Nanobody variants against a Phycisphaerae pseudouridine synthase domain protein

A tryptophan on one of the target's strands stood out at this site, with three residues of the starting nanobody's CDR3 gathered around it and several arginines nearby. The target was a pseudouridine synthase RsuA/RluA-like domain-containing protein from Phycisphaerae, possibly just one domain of it. All structures and binding effects here were predicted by a model, and none is an experimental result.

Target sequence: MTTPVANAAVAVEVAYEDPHYLVLNKAGGRVVQPGRGHQDDALLNGLMASPFGPELRKLGARRDFGVIHRLDRDTSGALLVARTVPGYDGLRSAFTERRVEKDYLVLVDPAPSSPSGRVDLPLREVERAGVRLAVPDPAGQPAHTAWRQVAAGPKHAMLACRISTGRLHQIRVHLTEGVGVQIMGDRIYRVDEPPDTSSKAMRLAGPMHLHAWRLGFPHPVTDRPEQHRIEPPPSFLSAMGECGLQPVGAQ

Starting nanobody: EVQVVESGGGLVQPGGSLRLSCAASGFTFDPDFDTMAWYRQAPGNQHERVAIIFSNGYAHYPDSVKGRFTISRDNAKNTGYLQMNSLKSEDTAVYYCARSTPNFETLEEQEYWGQGTQVTVSS

In silico complex, binder last:
Amino acid sequence: MTTPVANAAVAVEVAYEDPHYLVLNKAGGRVVQPGRGHQDDALLNGLMASPFGPELRKLGARRDFGVIHRLDRDTSGALLVARTVPGYDGLRSAFTERRVEKDYLVLVDPAPSSPSGRVDLPLREVERAGVRLAVPDPAGQPAHTAWRQVAAGPKHAMLACRISTGRLHQIRVHLTEGVGVQIMGDRIYRVDEPPDTSSKAMRLAGPMHLHAWRLGFPHPVTDRPEQHRIEPPPSFLSAMGECGLQPVGAQ
Amino acid sequence: EVQVVESGGGLVQPGGSLRLSCAASGFTFDPDFDTMAWYRQAPGNQHERVAIIFSNGYAHYPDSVKGRFTISRDNAKNTGYLQMNSLKSEDTAVYYCARSTPNFETLEEQEYWGQGTQVTVSS
């Protein structure tokens, strides 16, 4: 991967700054890394123009310019970026060894019939019409999503999801295929239909109500527990109100 | 009602061992969202967290007990544990189990504490 072009027009919101890492609040609609169709408008392009750019260049392509993990283009919320070699190596190790807690909030249609559940469908990456997707496949890679209804309305619900694996599109596929519900605003994955790979679906803008809410991990140098929360964006909160969601009682 | 109940405290000589238990009552530990911790408090002091275990099994300890204490949980038995080895007189305290769970109305953590169990390390 070549050095990403710096682009100051790409907004970067830093929620937390540590000597070894950053927690960013990624907006929905922004890809994390440059790629096909996004050569200079990725979040990383904005980071390269920020005061952190020199640190990321020093990490280089060998360490992904600090990128530890990704969120889907339309997913919002907590994203971890390393600033130093020890930061990158320690955080990458934590992700590989599944020592990271990743919690999401998601708005779904319809409300699930059960209050909670788990989906353990293995997933395989496929390419269909030039679009990379994930599908359930018993021979695929292990994937695990735990979920719970945390608010519900007449037709919709908000779920909390915790993942121990980070497979391509995991929550989106697990909810449609494993629970039978669709994430509000997901234009690709649909209940009881093949993923929509049309040019229209791929170009469509607008909020997908899937939010990376909480991220927990061992500090890459000190090993102390770190935990970070990113509040849902206004569009998510507005959608909650429009759906008439009421909290489900805590136990 | 939701609560946790500690047991296994007692009197032990320096260098000895104890195993504390933390049993859930009125609920089942959520394997995905609940975190368990052990705290201790000696008279006149603030609570000190001595162990925490997250739902994914990752555990952390402060330097004062690292290498001597081990936290674990057995979700099938609805019980958590603190194994305390190489005990010292300064480990004398009331030990509390705490369950931490997300409150999705406030988007904050909610803690539930037990009544505590006395550990005394004395010659």

Residues were numbered sequentially along each chain, without an antibody numbering scheme. Every mutation was made in the binder, on the best design so far, called the template.

1. P102F and E109D, both in CDR3, ranked about level with the template, which was kept. Binder Pro102 had rested on target Trp213, and the larger phenylalanine also reached target Val150. However, binder Phe104 lost target Leu105, Ala160 and Trp213, and the shorter acid at 109 kept its salt bridge to target Arg214 but not to Arg229. Gains and losses may have cancelled.

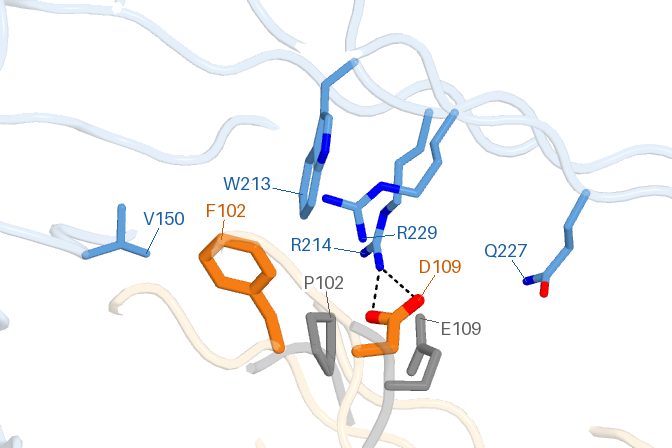
P102F and E109D, with old side chains in gray, new ones in orange, and target residues including Val150, Trp213, Arg214 and Arg229 in blue. The close-ups each come from a single predicted structure, whose polar contacts are dashed; the text counts only contacts that most of the models share.

2. S55P in CDR2 with L107I in CDR3 scored below the template. Binder Ser55 had hydrogen-bonded to target Arg162, while binder Leu107 lay against target Trp213 and Pro232. The variant could not be placed reliably, so its contacts were unknown. Proline's lack of a hydroxyl or isoleucine's different branching could have been responsible.

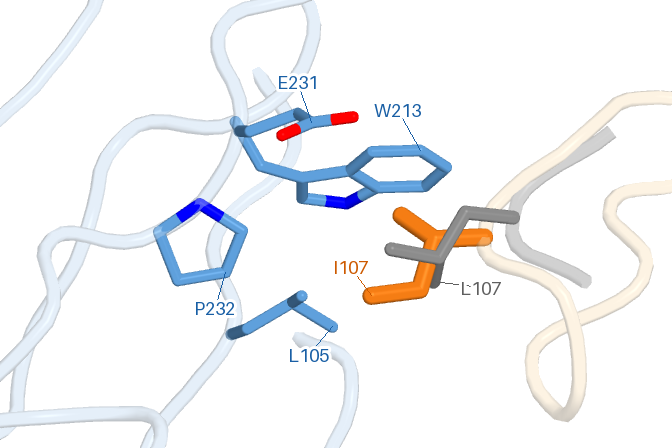
L107I beside target Leu105, Trp213 and Pro232.

3. S55W and E109R ranked far worse. Binder Glu109 had paired with target Arg214 and Arg229, so an arginine there probably met repulsion. Tryptophan may also have been too bulky for the place of binder Ser55 beside target Arg162. No dependable structure was available to check either idea.

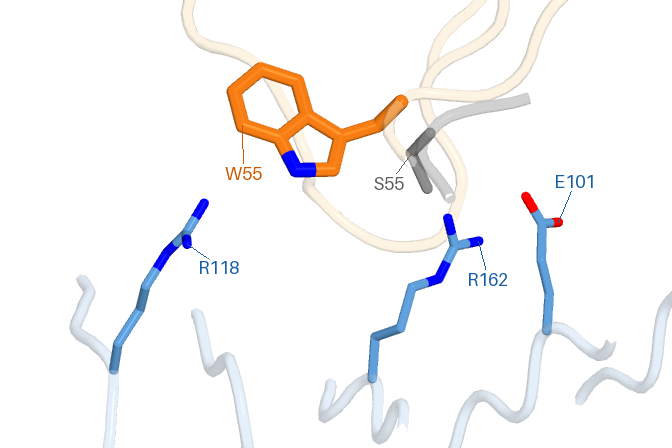
S55W laid onto the template's pose, near target Glu101, Arg118 and Arg162.

4. The variant with D30W in CDR1 and F104V in CDR3 was predicted to bind more weakly, and its placement was uncertain. It removed the acid that bridged to target Arg148, along with the ring that lay among target Leu105, Arg148, Val150, Ala160 and Trp213. Valine was probably too short to span that largely nonpolar patch, though either loss could have mattered.

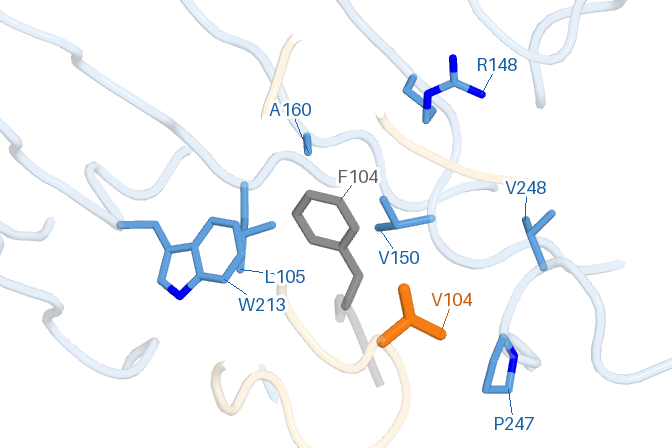
F104V among target Leu105, Val150, Ala160 and Trp213.

5. Y58H and H60E in CDR2, together with F104M, scored far below the template. Binder Tyr58 had touched target Pro218 and hydrogen-bonded to Asp223, while binder His60 leaned on target Arg224 and Pro225. No trustworthy pose emerged. Altering the hold on this target loop while trading the ring at 104 for a flexible chain may have loosened two regions at once.

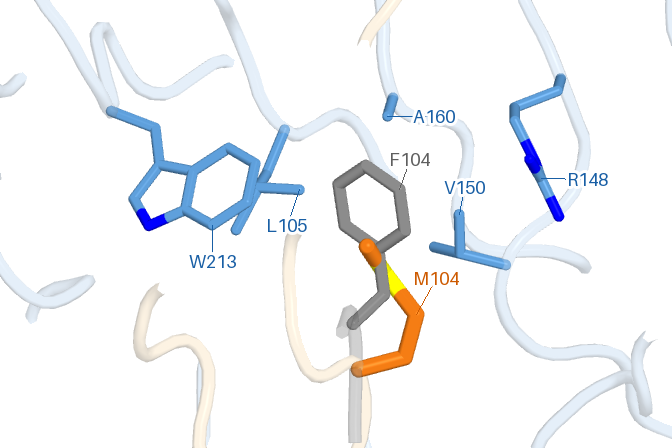
F104M with target Leu105, Arg148, Val150, Ala160 and Trp213.

6. Q110Y in CDR3 ranked far better and became the template. Binder Gln110 had made no lasting contact, whereas the tyrosine settled against target Ala250. In CDR1, binder Phe33 also gained target Ala146, Trp147 and Arg148. The improvement belonged to this one mutation, plausibly because a broad ring covered nonpolar surface that glutamine had left open, although the local contact did not explain the change in CDR1.

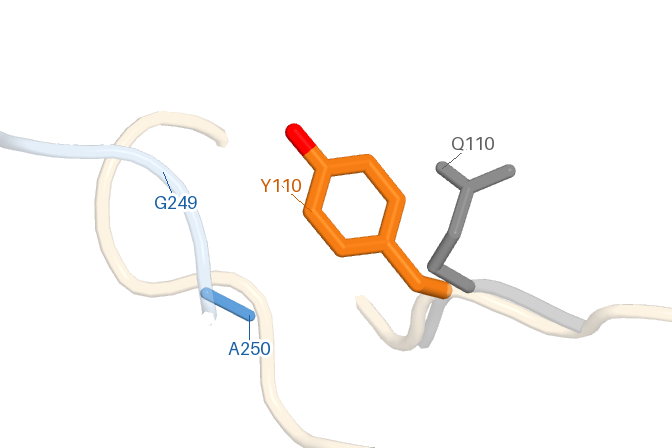
Q110Y next to target Gly249 and Ala250.

7. With P102K and F104W, the nanobody was predicted to bind much more weakly. Binder Pro102 had touched target Trp213 and made a backbone hydrogen bond to Arg148, and binder Phe104 had filled the neighboring nonpolar patch. The new contacts could not be assigned. A charge in these greasy surroundings, or an oversized ring at 104, may have been poorly tolerated.

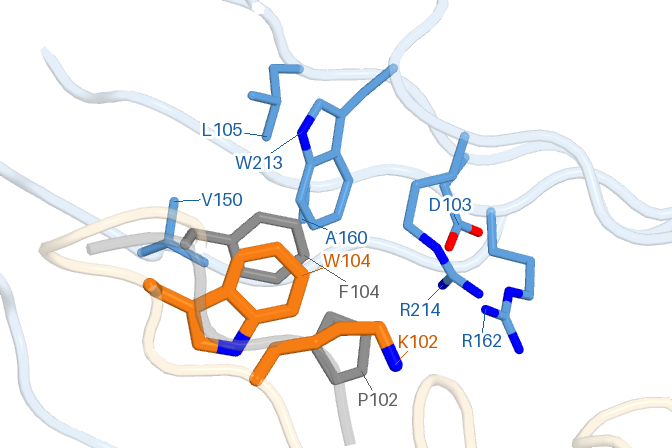
F104W and P102K near target Leu105, Val150, Trp213 and Arg214.

8. F33L, E109A and Y110N scored far below the template, with no reliable pose. Binder Phe33 had lain across two target strands, at Ala146 to Arg148 and Ala160 to Arg162, and leucine offered less surface. Alanine could not form the salt bridges to target Arg214 and Arg229, and asparagine removed the ring on target Ala250. Any of these could have contributed.

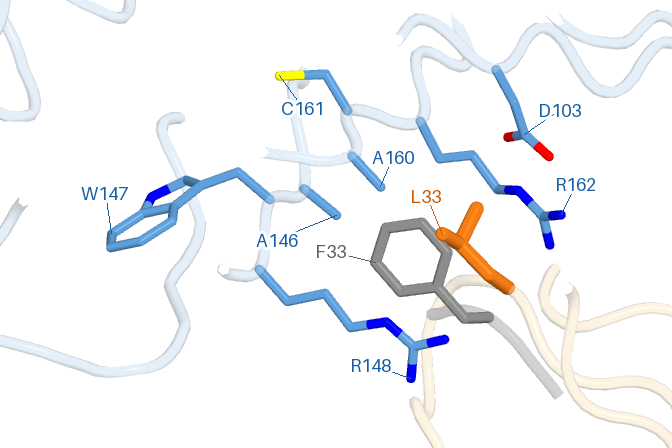
F33L laid onto the template's pose, by target Ala146, Trp147, Arg148 and Arg162.

9. Y58F with F104L ranked far worse. Binder Tyr58 had contacted target Arg99 and Pro218 and hydrogen-bonded to Asp223, a bond that a phenylalanine side chain cannot make. Leucine at 104 stayed hydrophobic but lacked the flat face that had met target Trp213. The complex was too uncertain to show which loss mattered more.

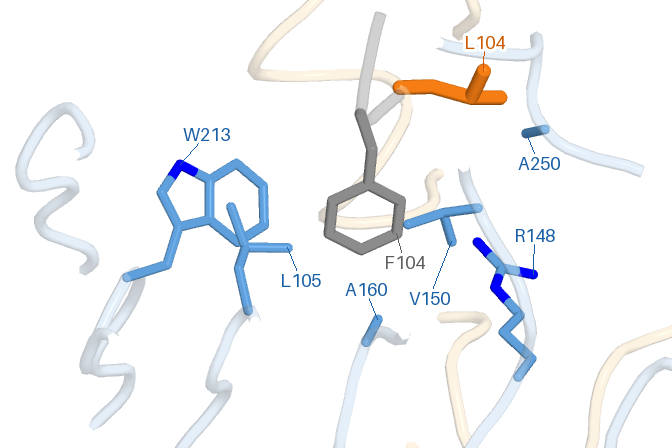
F104L laid onto the template's pose, among target Leu105, Val150, Ala160 and Trp213.

10. The pair Y58L and N103R was predicted to bind far more weakly, and no clear arrangement emerged. Leucine took away both the ring on target Pro218 and the hydroxyl near target Asp223. Binder Asn103 had no consistent partner, but arginine there may have disturbed CDR3 or added unwelcome charge near an arginine-rich surface.

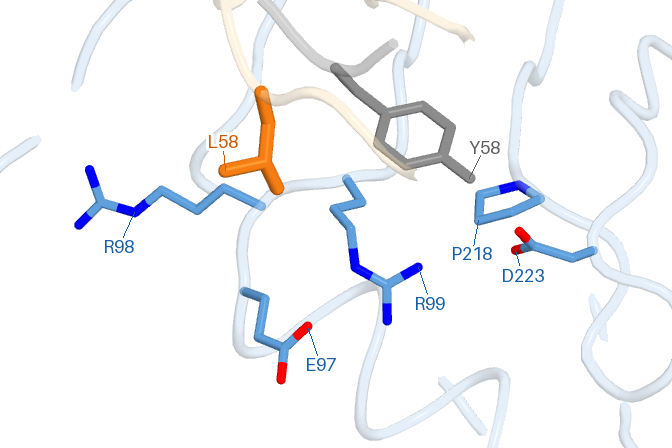
Y58L beside target Arg99, Pro218 and Asp223.

11. E105I in CDR3 scored below the template. Binder Glu105 had touched only target Pro247, and isoleucine added Leu245 and Gln246. Despite further gains elsewhere, binder Asp32 lost its salt bridge to target Arg118, and both it and binder Phe33 left target Ala146. The cost in CDR1 may have outweighed the extra packing.

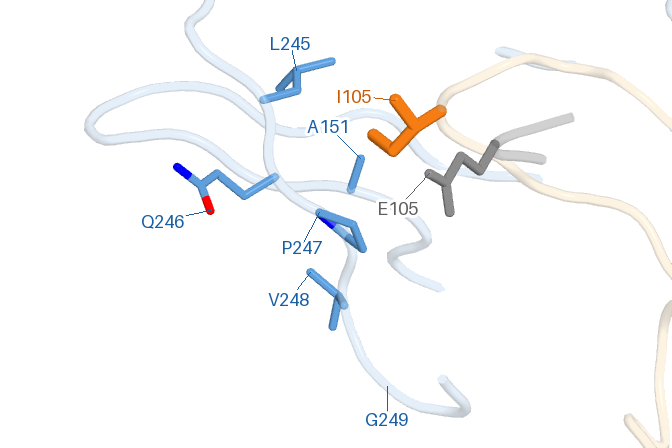
E105I against target Leu245, Gln246 and Pro247.

12. F54W in CDR2, with P102F and E108W in CDR3, ranked better, and all three were carried forward. Binder Trp54 kept target Glu101 and Pro225, and its larger ring reached Gly216 and Phe217. Binder Phe102 lacked proline's backbone bond to target Arg148 but added target Leu105 and Val150 to its Trp213 contact, while binder Phe104 shifted toward target Met240 and Pro247. Binder Trp108 lay against target Arg229, which glutamate had only grazed. Broader aromatic coverage probably helped, but no single mutation could be credited.

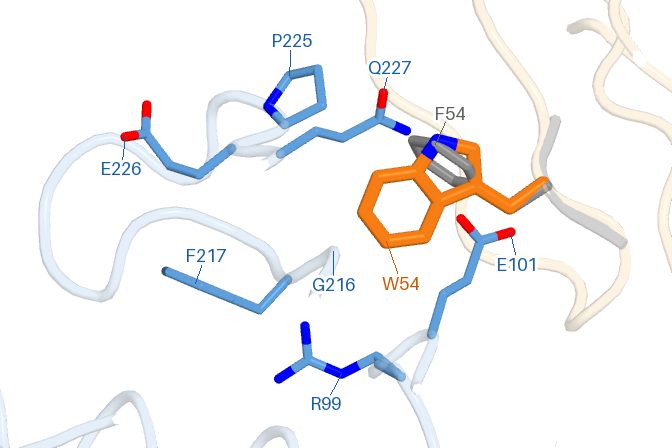
F54W with target Glu101, Gly216, Phe217 and Pro225.

13. W54R and Y58W scored far below the new template. Binder Arg54 formed a salt bridge with target Glu101 but gave up Gly216, Phe217 and Pro225. Binder Trp58 kept target Pro218 and Pro225 and added Phe217, yet lost the hydrogen bond to the target's Asp223 backbone. The new charge pair apparently could not replace the lost packing and hydrogen bond.

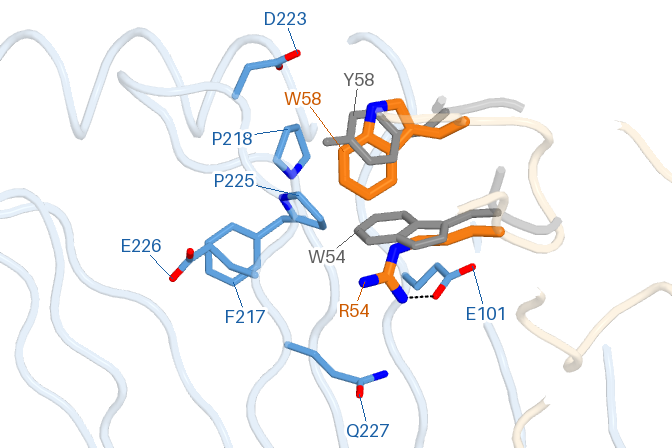
W54R and Y58W near target Glu101, Phe217, Pro218, Asp223 and Pro225.

14. Combining W54F, N56W and W108E gave a variant that ranked far worse and could not be positioned with confidence. Two mutations restored starting residues, removing the tryptophans on target Phe217 and Arg229. Binder Asn56 in CDR2 had only brushed target Arg98 to Glu101, and a large ring may not have fitted there.

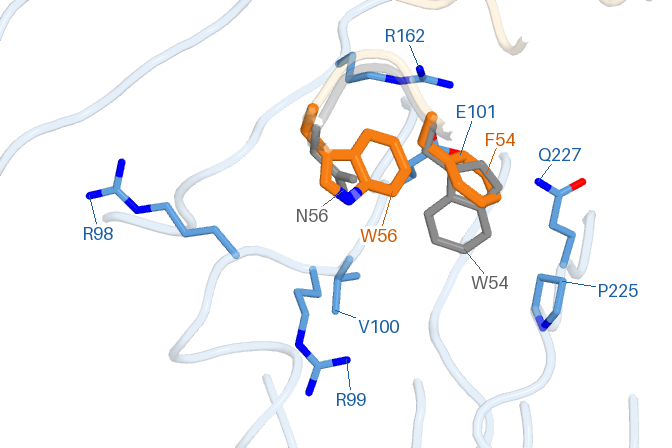
W54F and N56W laid onto the template's pose, by target Arg99, Glu101 and Pro225.

15. The variant carrying F33V, F102M and W108L was predicted to bind much more weakly. In the template, these rings had covered the target at Ala146 to Arg148, Trp213 and Arg229, respectively. Aliphatic replacements probably covered those surfaces less well, though there was no credible pose to confirm it.

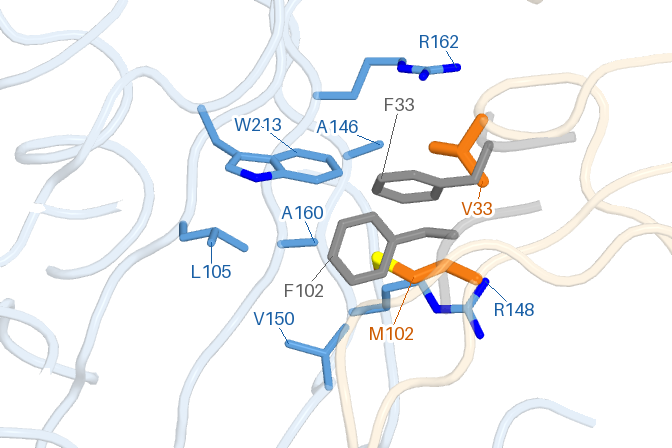
F33V and F102M laid onto the template's pose, with target Ala146, Arg148, Val150 and Trp213.

16. N56Y and W108D scored far below the template, and the geometry was unresolved. Aspartate might have paired with target Arg229, but it removed the ring that had lain along that side chain. Bulk was again added at the lightly engaged binder Asn56, so crowding there could not be separated from the loss of binder Trp108.

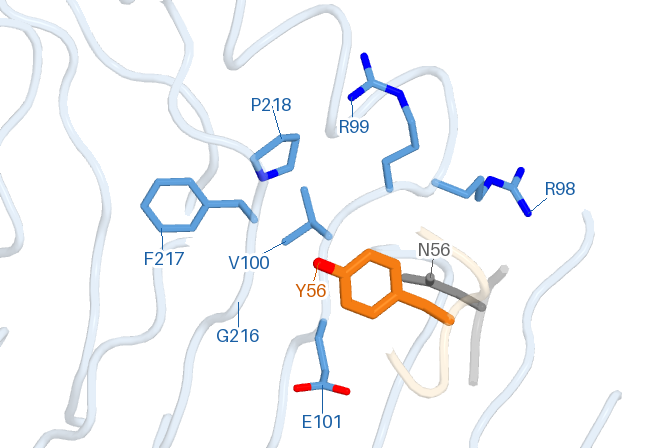
N56Y near target Arg98, Arg99, Val100 and Glu101.

17. F104Y and E105W ranked far better and formed the next template. Binder Phe104 had been lying on target Met158, Met240 and Pro247. Tyrosine instead occupied the patch of target Leu105, Val150, Ala160 and Trp213, and hydrogen-bonded to target Asp103. Where glutamate had scarcely reached target Pro247, binder Trp105 covered the vacated surface along with target Val150, Ala151 and Leu245. The rings appeared to fill adjacent patches, outweighing some lost packing by binder Phe33 and the lost bond from binder Ser55 to target Arg162. Neither mutation was tested alone.

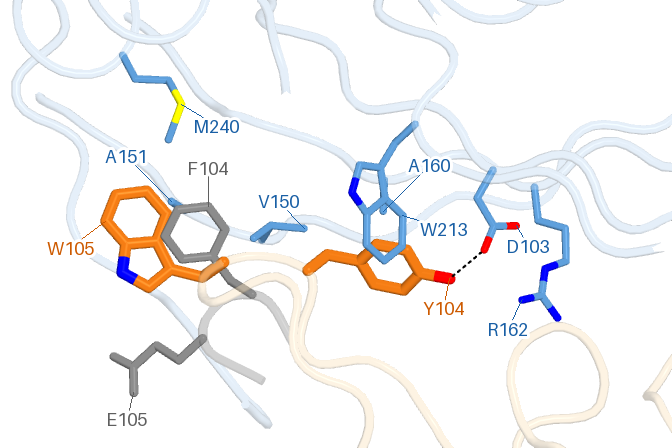
F104Y and E105W among target Asp103, Val150, Ala151, Trp213 and Met240.

The best design carried F54W, P102F, F104Y, E105W, E108W and Q110Y. It ranked far better than the start, and its interface was predicted with confidence.

Final nanobody: EVQVVESGGGLVQPGGSLRLSCAASGFTFDPDFDTMAWYRQAPGNQHERVAIIWSNGYAHYPDSVKGRFTISRDNAKNTGYLQMNSLKSEDTAVYYCARSTFNYWTLWEYEYWGQGTQVTVSS

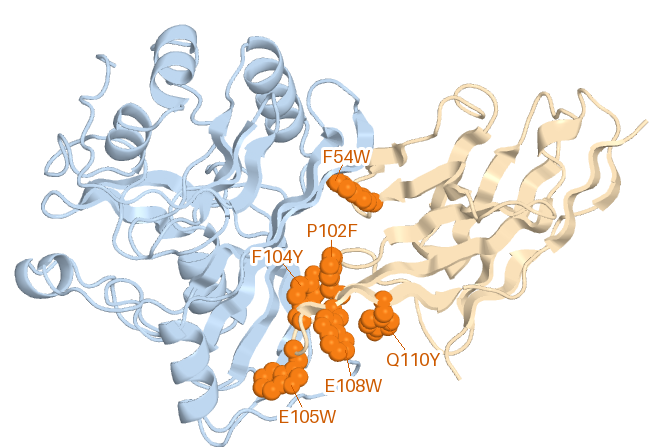
The whole final complex, with the target in pale blue, the binder in pale orange and side chains that differ from the start as orange spheres.

Against this target, the predictions favored an aromatic CDR3 spread over the nonpolar surface around target Trp213 and Val150. Binder Phe102, Tyr104 and Leu107 surrounded that tryptophan, with the tyrosine also bonding to target Asp103. Binder Trp105 reached target Met240, binder Trp108 met target Arg229 when introduced, and binder Tyr110 gave the only improvement traced to a single mutation. Outside CDR3, the preferred binder residues were Phe33 across the target's strands, Trp54 by target Phe217, and Tyr58 bonding to target Asp223. Acids at binder positions 30, 32 and 109 matched target Arg148, Arg118 and Arg229, respectively.

The predictions disfavored variants that replaced interface rings with aliphatic side chains, put positive charge at binder positions 54, 102, 103 or 109, or added bulk at 55 or 56, although all of these mutations came in combinations. Extra hydrophobic contact was not enough in itself, as isoleucine at 105 showed. The best-ranked design widened its packing while keeping the CDR1 salt bridges in place.